# Substitutions in a nanobody designed against an MmcQ/YjbR family protein

The target was an MmcQ/YjbR family DNA-binding protein from the Terrabacteria group.

Target sequence: MTFAQLRLLCLSLPEVEERETWGEATFRVREKIFLMGSPEGERVSVKASLDDQAGLIEMDPSTFAISAYTGRYGWVTVTLETVAPDLMHRLVTAAWKRTATKRAVAQYEAAATSSTPGAAPPSAGTSARSRAGAPRLRTPRSSR

Starting nanobody, numbered sequentially along the chain: EVQLVESGGGLVQAGGSLRLSCVASGITLRNSILAWYRQPPGNERDWVATINDEVSLYADSVKGRFTVSRDNAKNTLYLQMNSLEPEDTATYYCWDYKRKIWGQGTLVTVSS

Predicted starting complex, target first:
């Protein structure tokens, strides 16, 4: 994926602002950075958990690496050319959830899963959430 | 009144094509970030595609088969779905990120 596509994902989330800091693009919520990188670079750093960082690197060490300065806090460096867009969408969303307020996350999750008037009915009584496919990432506030 | 209305769903055989529409009213799609999501029977809503004025991005499962586009003159978001598979069976929703609103959904059923 491209940096412009990554910018699209970041700016789609509530209260996200892009700012240049020290020649890097940073994406922030409430002044706190959750993703950063050079627009011309091949790699970006994104806030995650230590568990997710370890799992991502084990799954694809050519795409994911421990971030040089922030890696001890669970940040992961992502190669944009090789990351699956579906996975990056989840990583960006999870980074935002780890950084935003509990209220903002709850509103996002309620809106994202709410029934709209005339929406299709819910499941036929059995959940198939354990399907094989793209990896699913967890955040500490929305591991449910 | 702000409203998103999906249409174009239906029954289609595997390998077939459909084009979904999402008509916006009370808002202008220009400068908006919009998405398609889908909810398979018995599952949570899954992201399909996101678009702004410049670029679009797709989930891996639909890349190369689905194309998101928009017509600002008609205030309409489109999803062209080609090479449909039974796994694409879902209710399809459009989503406006800024306003946090869903459309009502349109059902797509892909038979073997």
């Amino acid at each position: 994926m491209t940096f412009a596509q990554l910018r699209l994902l970041c700016l789609s989330l509530p209260e996200v602002e892009e700012r240049e800091t020290w020649g890097e693009a940073t994406f922030r919520v409430r002044e706190k950075i959750f993703l950063m990188g050079s627009p011309e670079g091949e790699r970006v750093s994104v806030k995650a958990s230590l568990d997710d960082q370890a799992g991502l690197i084990e799954m694809d060490p050519s795409t994911f690496a421990i971030s040089a300065y922030t890696g001890r806090y669970g940040w992961v460096t992502v190669t944009l050319e090789t990351v699956a867009p579906d996975l990056m969408h989840r990583l960006v969303t999870a980074a935002w959830k780890r950084t935003a307020t509990k209220r903002a996350v709850a509103q996002y999750e309620a809106a994202a899963t709410s029934s709209t008037p005339g929406a299709a009915p819910p499941s036929a009584g059995t959940s198939a959430r354990s399907r094989a496919g793209a990896p699913r990432l967890r955040t500490p506030r929305s591991s449910r | 009144e702000v409203q998103l209305v999906e249409s174009g769903g239906g029954l289609v055989q595997a390998g077939g094509s459909l084009r979904l529409s999402c008509v916006a009213s009370g808002i202008t799609l220009r400068n908006s970030i919009l998405a398609w999501y889908r909810q398979p029977p018995g599952n949570e809503r899954d992201w399909v595609a996101t678009i702004n004025d410049e670029v679009s991005l797709y989930a891996d499962s639909v890349k190369g088969r689905f194309t998101v586009s928009r017509d600002n003159a008609k205030n309409t978001l489109y999803l062209q779905m080609n090479s449909l598979e039974p796994e694409d069976t879902a209710t399809y929703y459009c989503w406006d990120y800024k306003r946090k609103i869903w459309g009502q959904g349109t059902l797509v059923t892909v038979s073997s």

All structures and binding outcomes were computed predictions, and none was tested by experiment.

## 1. Ala59 and Lys100

The first mutant had leucine in place of Ala59 in CDR2 and asparagine in place of Lys100 in CDR3. Ala59 had only grazed target Asp86, whereas Lys100 had rested against target Pro14 and Ala111.

Predicted binding was greatly reduced, and the starting design remained the baseline. No reliable binding arrangement emerged, so the loss could not be traced to a particular contact or substitution.

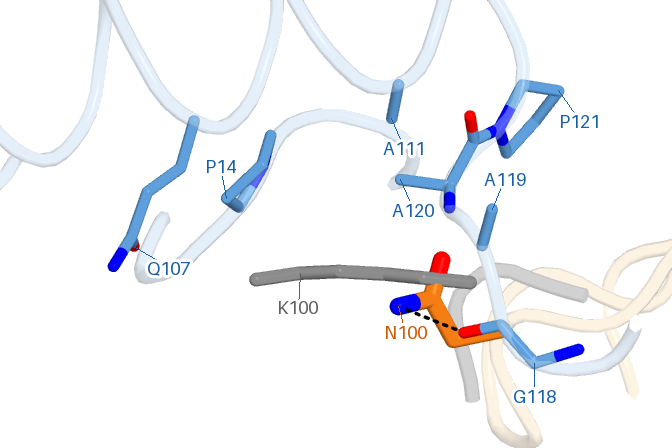
Asparagine (orange) in place of Lys100 (gray), with target residues in blue, including Pro14, Gln107 and Ala111. These views use one predicted model apiece and draw its polar contacts as dashes; the text goes by what most predictions agree on, which may be fewer bonds.

## 2. Ile33 and Tyr97

Valine in place of Ile33 in CDR1 was paired with phenylalanine in place of Tyr97 in CDR3. Ile33 had covered Leu8, Leu11 and Ser12 on the target's N-terminal helix, and Tyr97 had touched the same serine.

A large predicted loss left the baseline as it was. The complex could not be modelled with confidence. Removal of either a carbon from the hydrophobic contact or the tyrosine hydroxyl could have been responsible.

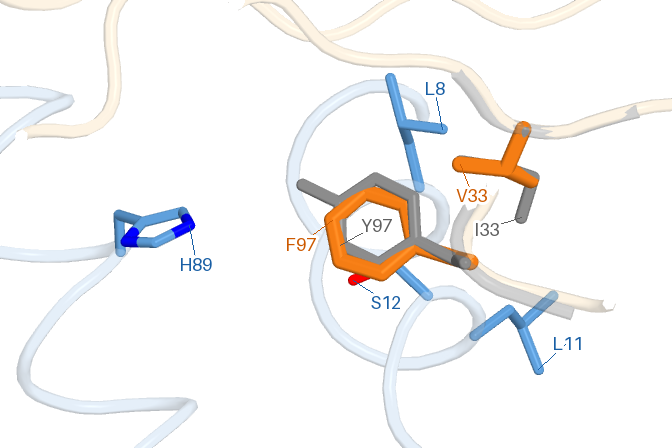
Valine in place of Ile33 and phenylalanine in place of Tyr97, overlaid on the baseline pose with target Leu8, Leu11, Ser12 and His89.

## 3. Asn52

This mutant carried isoleucine in place of Asn52, a CDR2 residue that had lain against target Leu8.

Predicted binding fell sharply, and the substitution was dropped. The nanobody had no dependable placement on the target. Although isoleucine generally pairs well with leucine, its branched, nonpolar side chain may have fitted this part of the loop poorly.

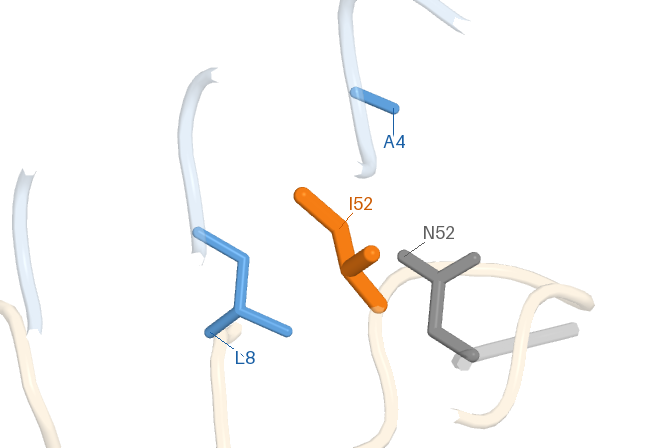
Isoleucine in place of Asn52, with target Ala4 and Leu8.

## 4. Ile33 and Leu57

Methionine in place of Ile33 was combined with alanine in place of Leu57 in CDR2. Ile33 had contacted target Leu8, Leu11 and Ser12, while Leu57 had sat among target Met1, Gln5, Leu9 and Pro85.

The pair was rejected after a large predicted loss. No trustworthy pose was obtained. Alanine may have left a largely hydrophobic site underfilled, and flexible methionine may have matched the helix less well, but their effects were not separated.

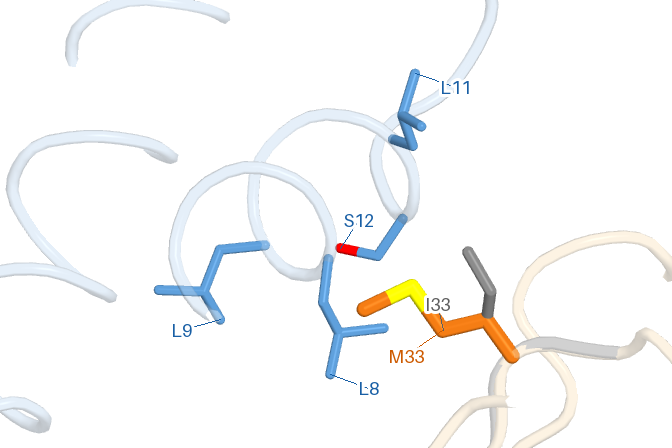
Methionine in place of Ile33, overlaid on the baseline pose with target Leu8, Leu9, Leu11 and Ser12.

## 5. Lys100

The only substitution was tryptophan in place of Lys100, whose target neighbours had been Pro14 and Ala111.

Predicted binding was reduced, so the baseline stood. In a shifted pose, tryptophan kept both neighbours and added target Gln107 and Tyr108, while binder Trp102 reached target Pro121. These extra contacts did not explain the loss, although the bulky indole may have been awkward to accommodate.

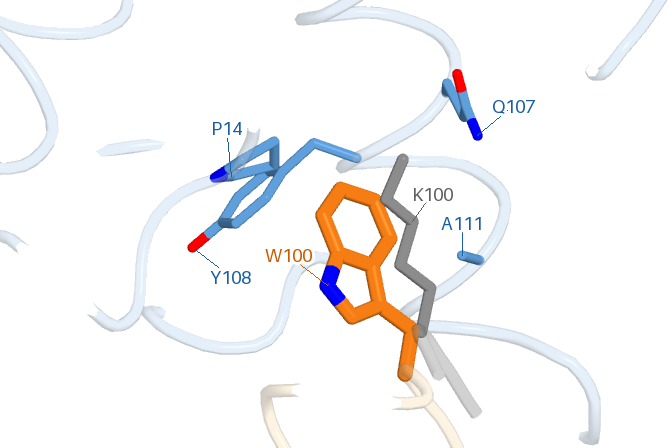
Tryptophan in place of Lys100, with target Pro14, Gln107, Tyr108 and Ala111.

## 6. Leu57 and Lys100

This mutant had isoleucine in place of Leu57 and phenylalanine in place of Lys100. The leucine had touched target Met1, Gln5, Leu9 and Pro85, and the lysine target Pro14 and Ala111.

The result was a predicted gain, and both substitutions entered the baseline. The nanobody shifted, with Ile57 retaining the leucine's partners and Phe100 contacting target Pro14, Gln107, Tyr108 and Ala111. Tryptophan had reached the same residues, so the smaller phenyl ring may have fitted them better, or the gain may have come from Ile57.

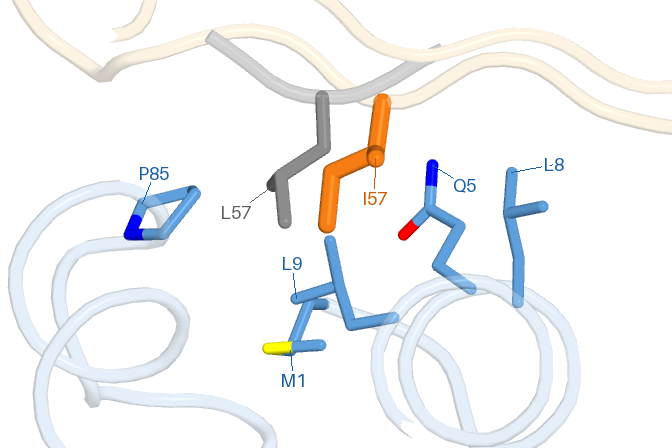
Isoleucine in place of Leu57, with target Met1, Gln5, Leu8, Leu9 and Pro85.

## 7. Tyr58

Threonine was introduced in place of Tyr58, a CDR2 residue in marginal contact with target Pro85.

Predicted binding improved, and Thr58 was carried forward. It too barely reached Pro85, while the pose moved and binder Gln104 lost contact with target Pro117. The contacts did not account for the gain. One possibility was that threonine, which favors an extended backbone, helped position the adjacent Ile57.

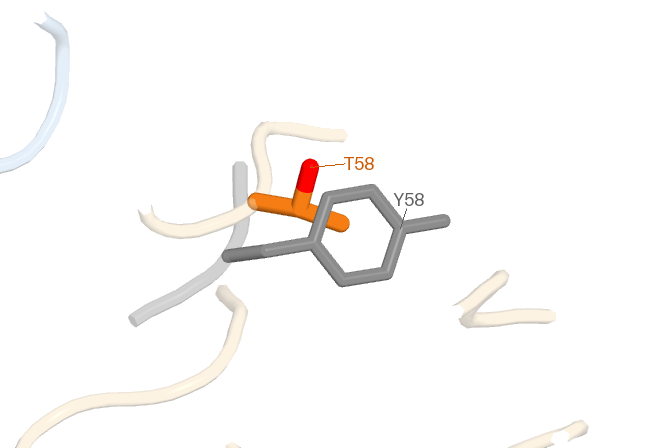
Threonine in place of Tyr58, with no target residue near enough to be drawn.

## 8. Ile33 and Val55

Valine in place of Ile33 was tested with glycine in place of Val55 in CDR2. Both original residues had leaned on target Leu8, and Ile33 also on target Leu11 and Ser12.

Predicted binding was much reduced, and neither substitution was kept. In the altered pose, Val33 retained only target Ser12, and Gly55 scarcely met target Leu8. Shortening both side chains probably uncovered the hydrophobic face of the helix.

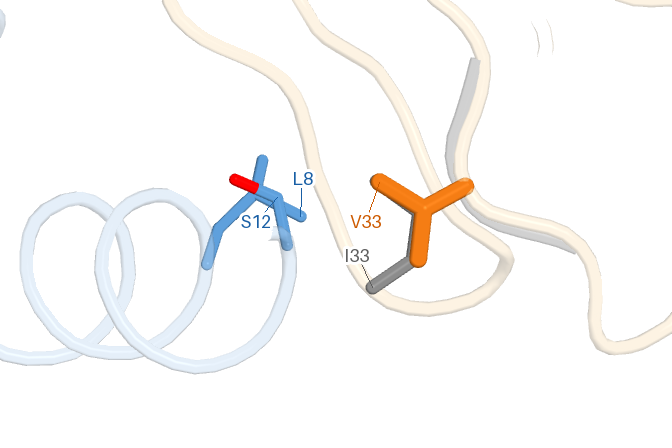
Valine in place of Ile33, with the baseline nanobody overlaid on the new pose beside target Leu8 and Ser12.

## 9. Ser56 and Phe100

The substitutions were threonine in place of Ser56 in CDR2 and isoleucine in place of Phe100. The Ser56 backbone had hydrogen-bonded to target Gln5, and Phe100 had contacted target Pro14, Gln107, Tyr108 and Ala111.

A predicted loss followed, and the baseline was retained. The hydrogen bond survived a shift in pose, but Ile100 reached only target Gln107 and Ala111. Losing the ring's contacts with target Pro14 and Tyr108 was a plausible cause, though a cost from Thr56 was not excluded.

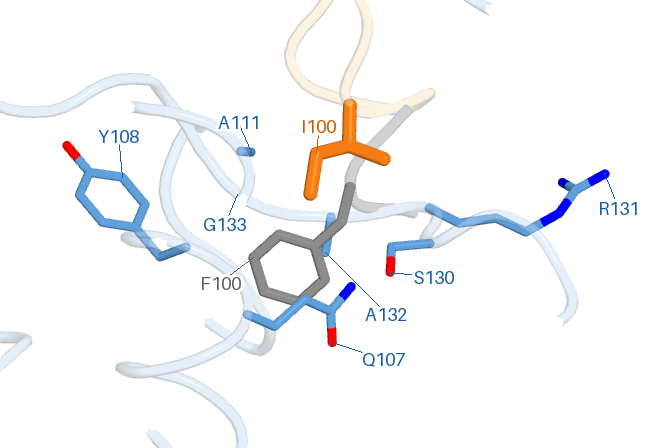
Isoleucine in place of Phe100, with target residues including Gln107, Tyr108 and Ala111.

## 10. Thr50 and Ala59

CDR2 received aspartate in place of Thr50 and lysine in place of Ala59. Thr50 had rested on target Leu8, and Ala59 had lightly brushed target Asp86.

The mutant showed a large predicted loss and was discarded. Its placement was too uncertain to show whether lysine could pair with target Asp86. Burying a charged aspartate beside the target's leucine may have been costly, as may added bulk at position 59.

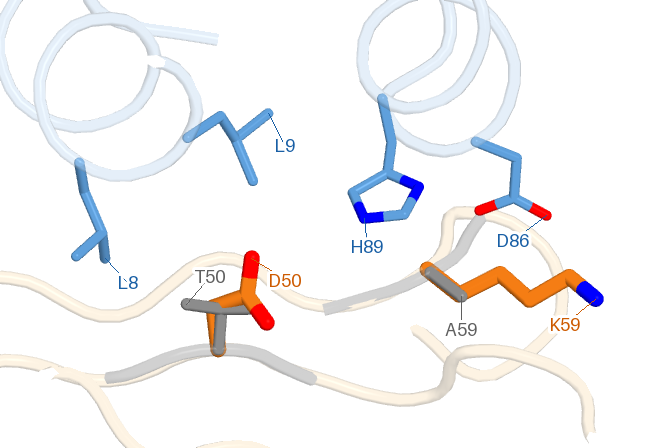
Aspartate in place of Thr50 and lysine in place of Ala59, overlaid on the baseline pose with target Leu8, Leu9, Asp86 and His89.

## 11. Val55

Threonine in place of Val55 put a hydroxyl on a side chain that had contacted target Leu8.

Predicted binding was essentially unchanged, and valine stayed in the baseline. With the pose shifted, Thr55 touched target Ala4 and Leu8. Its similar shape probably let it stand in for valine.

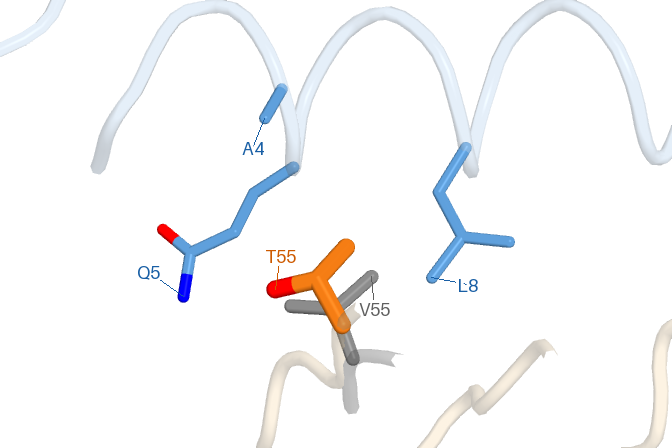
Threonine in place of Val55, with target Ala4, Gln5 and Leu8.

## 12. Val55

Tyrosine in place of Val55 brought an aromatic ring to the same position beside target Leu8.

There was no clear predicted gain or loss, and the baseline was kept. The nanobody moved, and Tyr55 lay against target Ala4 instead of Leu8. Tolerance of both threonine and tyrosine suggested a position at the rim of the interface, with room for different side chains.

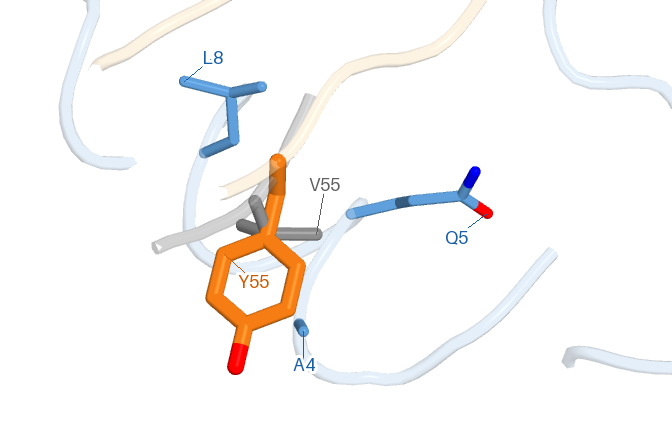
Tyrosine in place of Val55, with target Ala4, Gln5 and Leu8.

## 13. Trp95 and Phe100

In CDR3, phenylalanine in place of Trp95 accompanied tyrosine in place of Phe100. Trp95 had touched target Ala111, and Phe100 target Pro14, Gln107, Tyr108 and Ala111.

Predicted binding dropped steeply, and the pair was set aside. In the shifted complex, Phe95 made no consistent target contact, and Tyr100 kept only Pro14 and Ala111. The smaller ring at 95 may have fallen short of the target helix, or the hydroxyl at 100 may have displaced its ring.

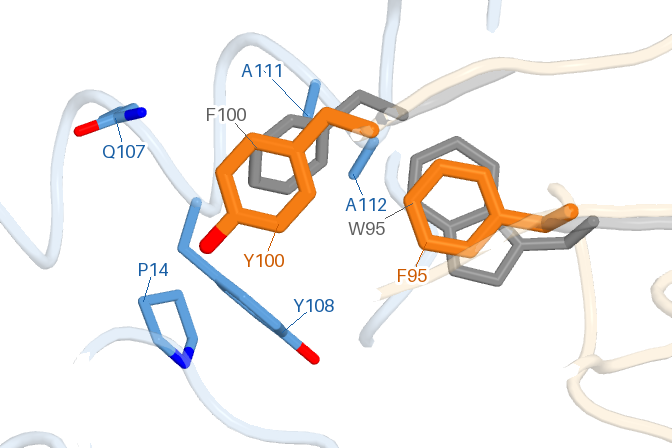
Phenylalanine in place of Trp95 and tyrosine in place of Phe100, with target Pro14, Gln107, Tyr108, Ala111 and Ala112.

## 14. Thr50 and Ser56

Aspartate in place of Thr50 was now paired with glycine in place of Ser56. Thr50 had contacted target Leu8, and Ser56 had bonded through its backbone to target Gln5.

The predicted loss was large, and the baseline held. No well-defined complex was found. Two such results with Asp50 pointed to a penalty for charge near target Leu8, although aspartate was never tested alone and glycine could have loosened CDR2.

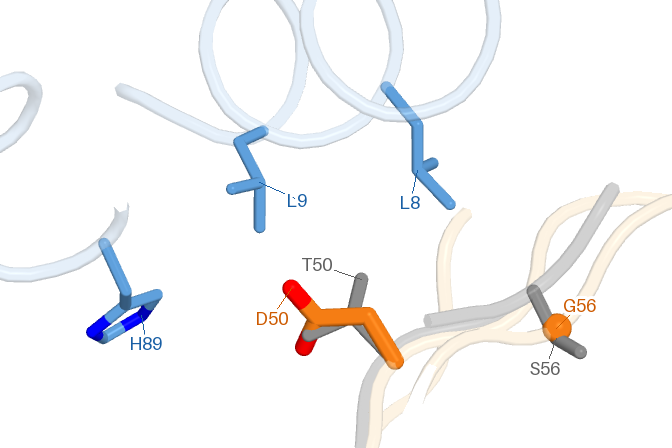
Aspartate in place of Thr50 and glycine in place of Ser56, overlaid on the baseline pose with target Leu8, Leu9 and His89.

## 15. Ile57

This mutant had proline in place of Ile57, which had nestled among target Met1, Gln5, Leu9 and Pro85.

Predicted binding was severely reduced, and isoleucine was retained. In a changed pose, Pro57 touched target Gln5, Leu8 and Leu9 but missed Met1 and Pro85. Binder Ser56 lost its hydrogen bond to target Gln5, and binder Phe100 lost target Tyr108 and Ala111. Proline's constrained backbone probably distorted CDR2, with effects across the interface.

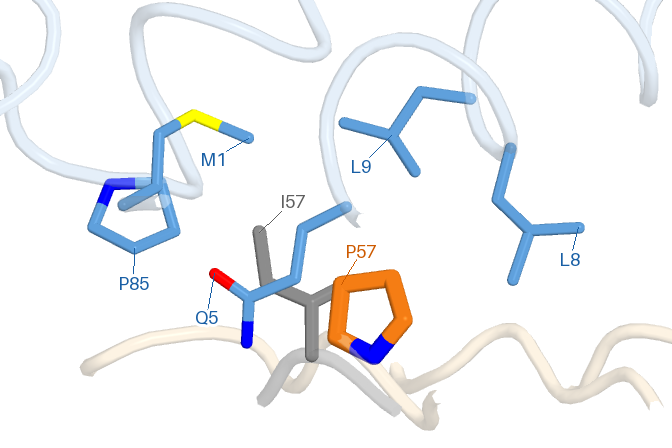
Proline in place of Ile57, with target Met1, Gln5, Leu8, Leu9 and Pro85.

## 16. Asn52 and Tyr97

Glycine in place of Asn52 was combined with threonine in place of Tyr97. The original residues had contacted target Leu8 and Ser12, respectively.

Predicted binding improved, and the mutant became the baseline. As the pose shifted, Gly52 only skimmed target Leu8 and Thr97 met target Tyr108. Binder Trp102 gained packing against target Ala111, which binder Phe100 lost. Smaller residues may have let the nanobody settle more favorably, consistent with the poor result for Ile52, but neither substitution could be credited alone.

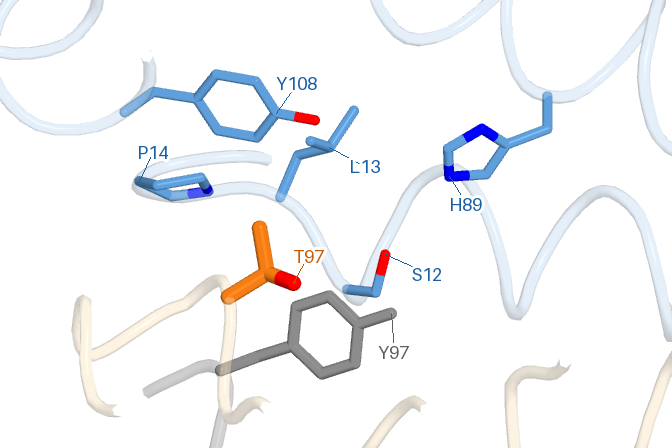
Threonine in place of Tyr97, with target Ser12, Leu13, Pro14, His89 and Tyr108.

## The best design and what the predictions favored

Mutant 16 was the best design, with a confidently modelled interface and a large predicted gain over the start. It carried Gly52, Ile57, Thr58, Thr97 and Phe100.

Final sequence: EVQLVESGGGLVQAGGSLRLSCVASGITLRNSILAWYRQPPGNERDWVATIGDEVSITADSVKGRFTVSRDNAKNTLYLQMNSLEPEDTATYYCWDTKRFIWGQGTLVTVSS

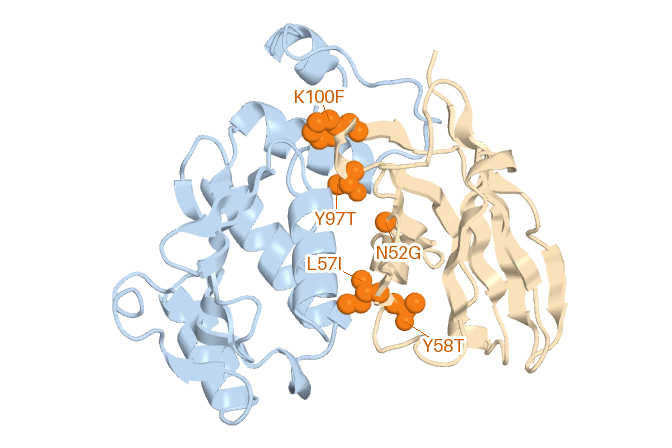
The whole final complex, with the target in pale blue, the nanobody in pale orange and side chains that differ from the start as orange spheres.

The predictions favored uncharged, mostly hydrophobic cover for the target's N-terminal helix. Binder Ile33, Thr50 and Val55 surrounded target Leu8, binder Ile57 sat among target Met1, Gln5, Leu9 and Pro85, and the binder's Ser56 backbone bonded to target Gln5. Nearby, the unaltered framework residues Trp47 and Tyr37 both engaged target His89.

On a second patch, the predictions favored aromatic binder residues: Phe100 between target Pro14 and the helix bearing Tyr108, with Trp95 and Trp102 at target Ala111. Binder Lys98 added hydrogen bonds to the target backbone from Leu11 to Leu13. Small residues were favored at binder position 58 and, jointly, at 52 and 97, while 55 accepted valine, threonine or tyrosine.

The clearest binder substitutions to avoid, each giving a predicted loss alone, were isoleucine at 52, proline at 57 and, less severely, tryptophan at 100. Paired substitutions also argued, less certainly, against replacing Ile33, Ser56 or Phe100, shrinking residue 57 or Trp95, enlarging Ala59, or placing aspartate at 50 or glycine at 55.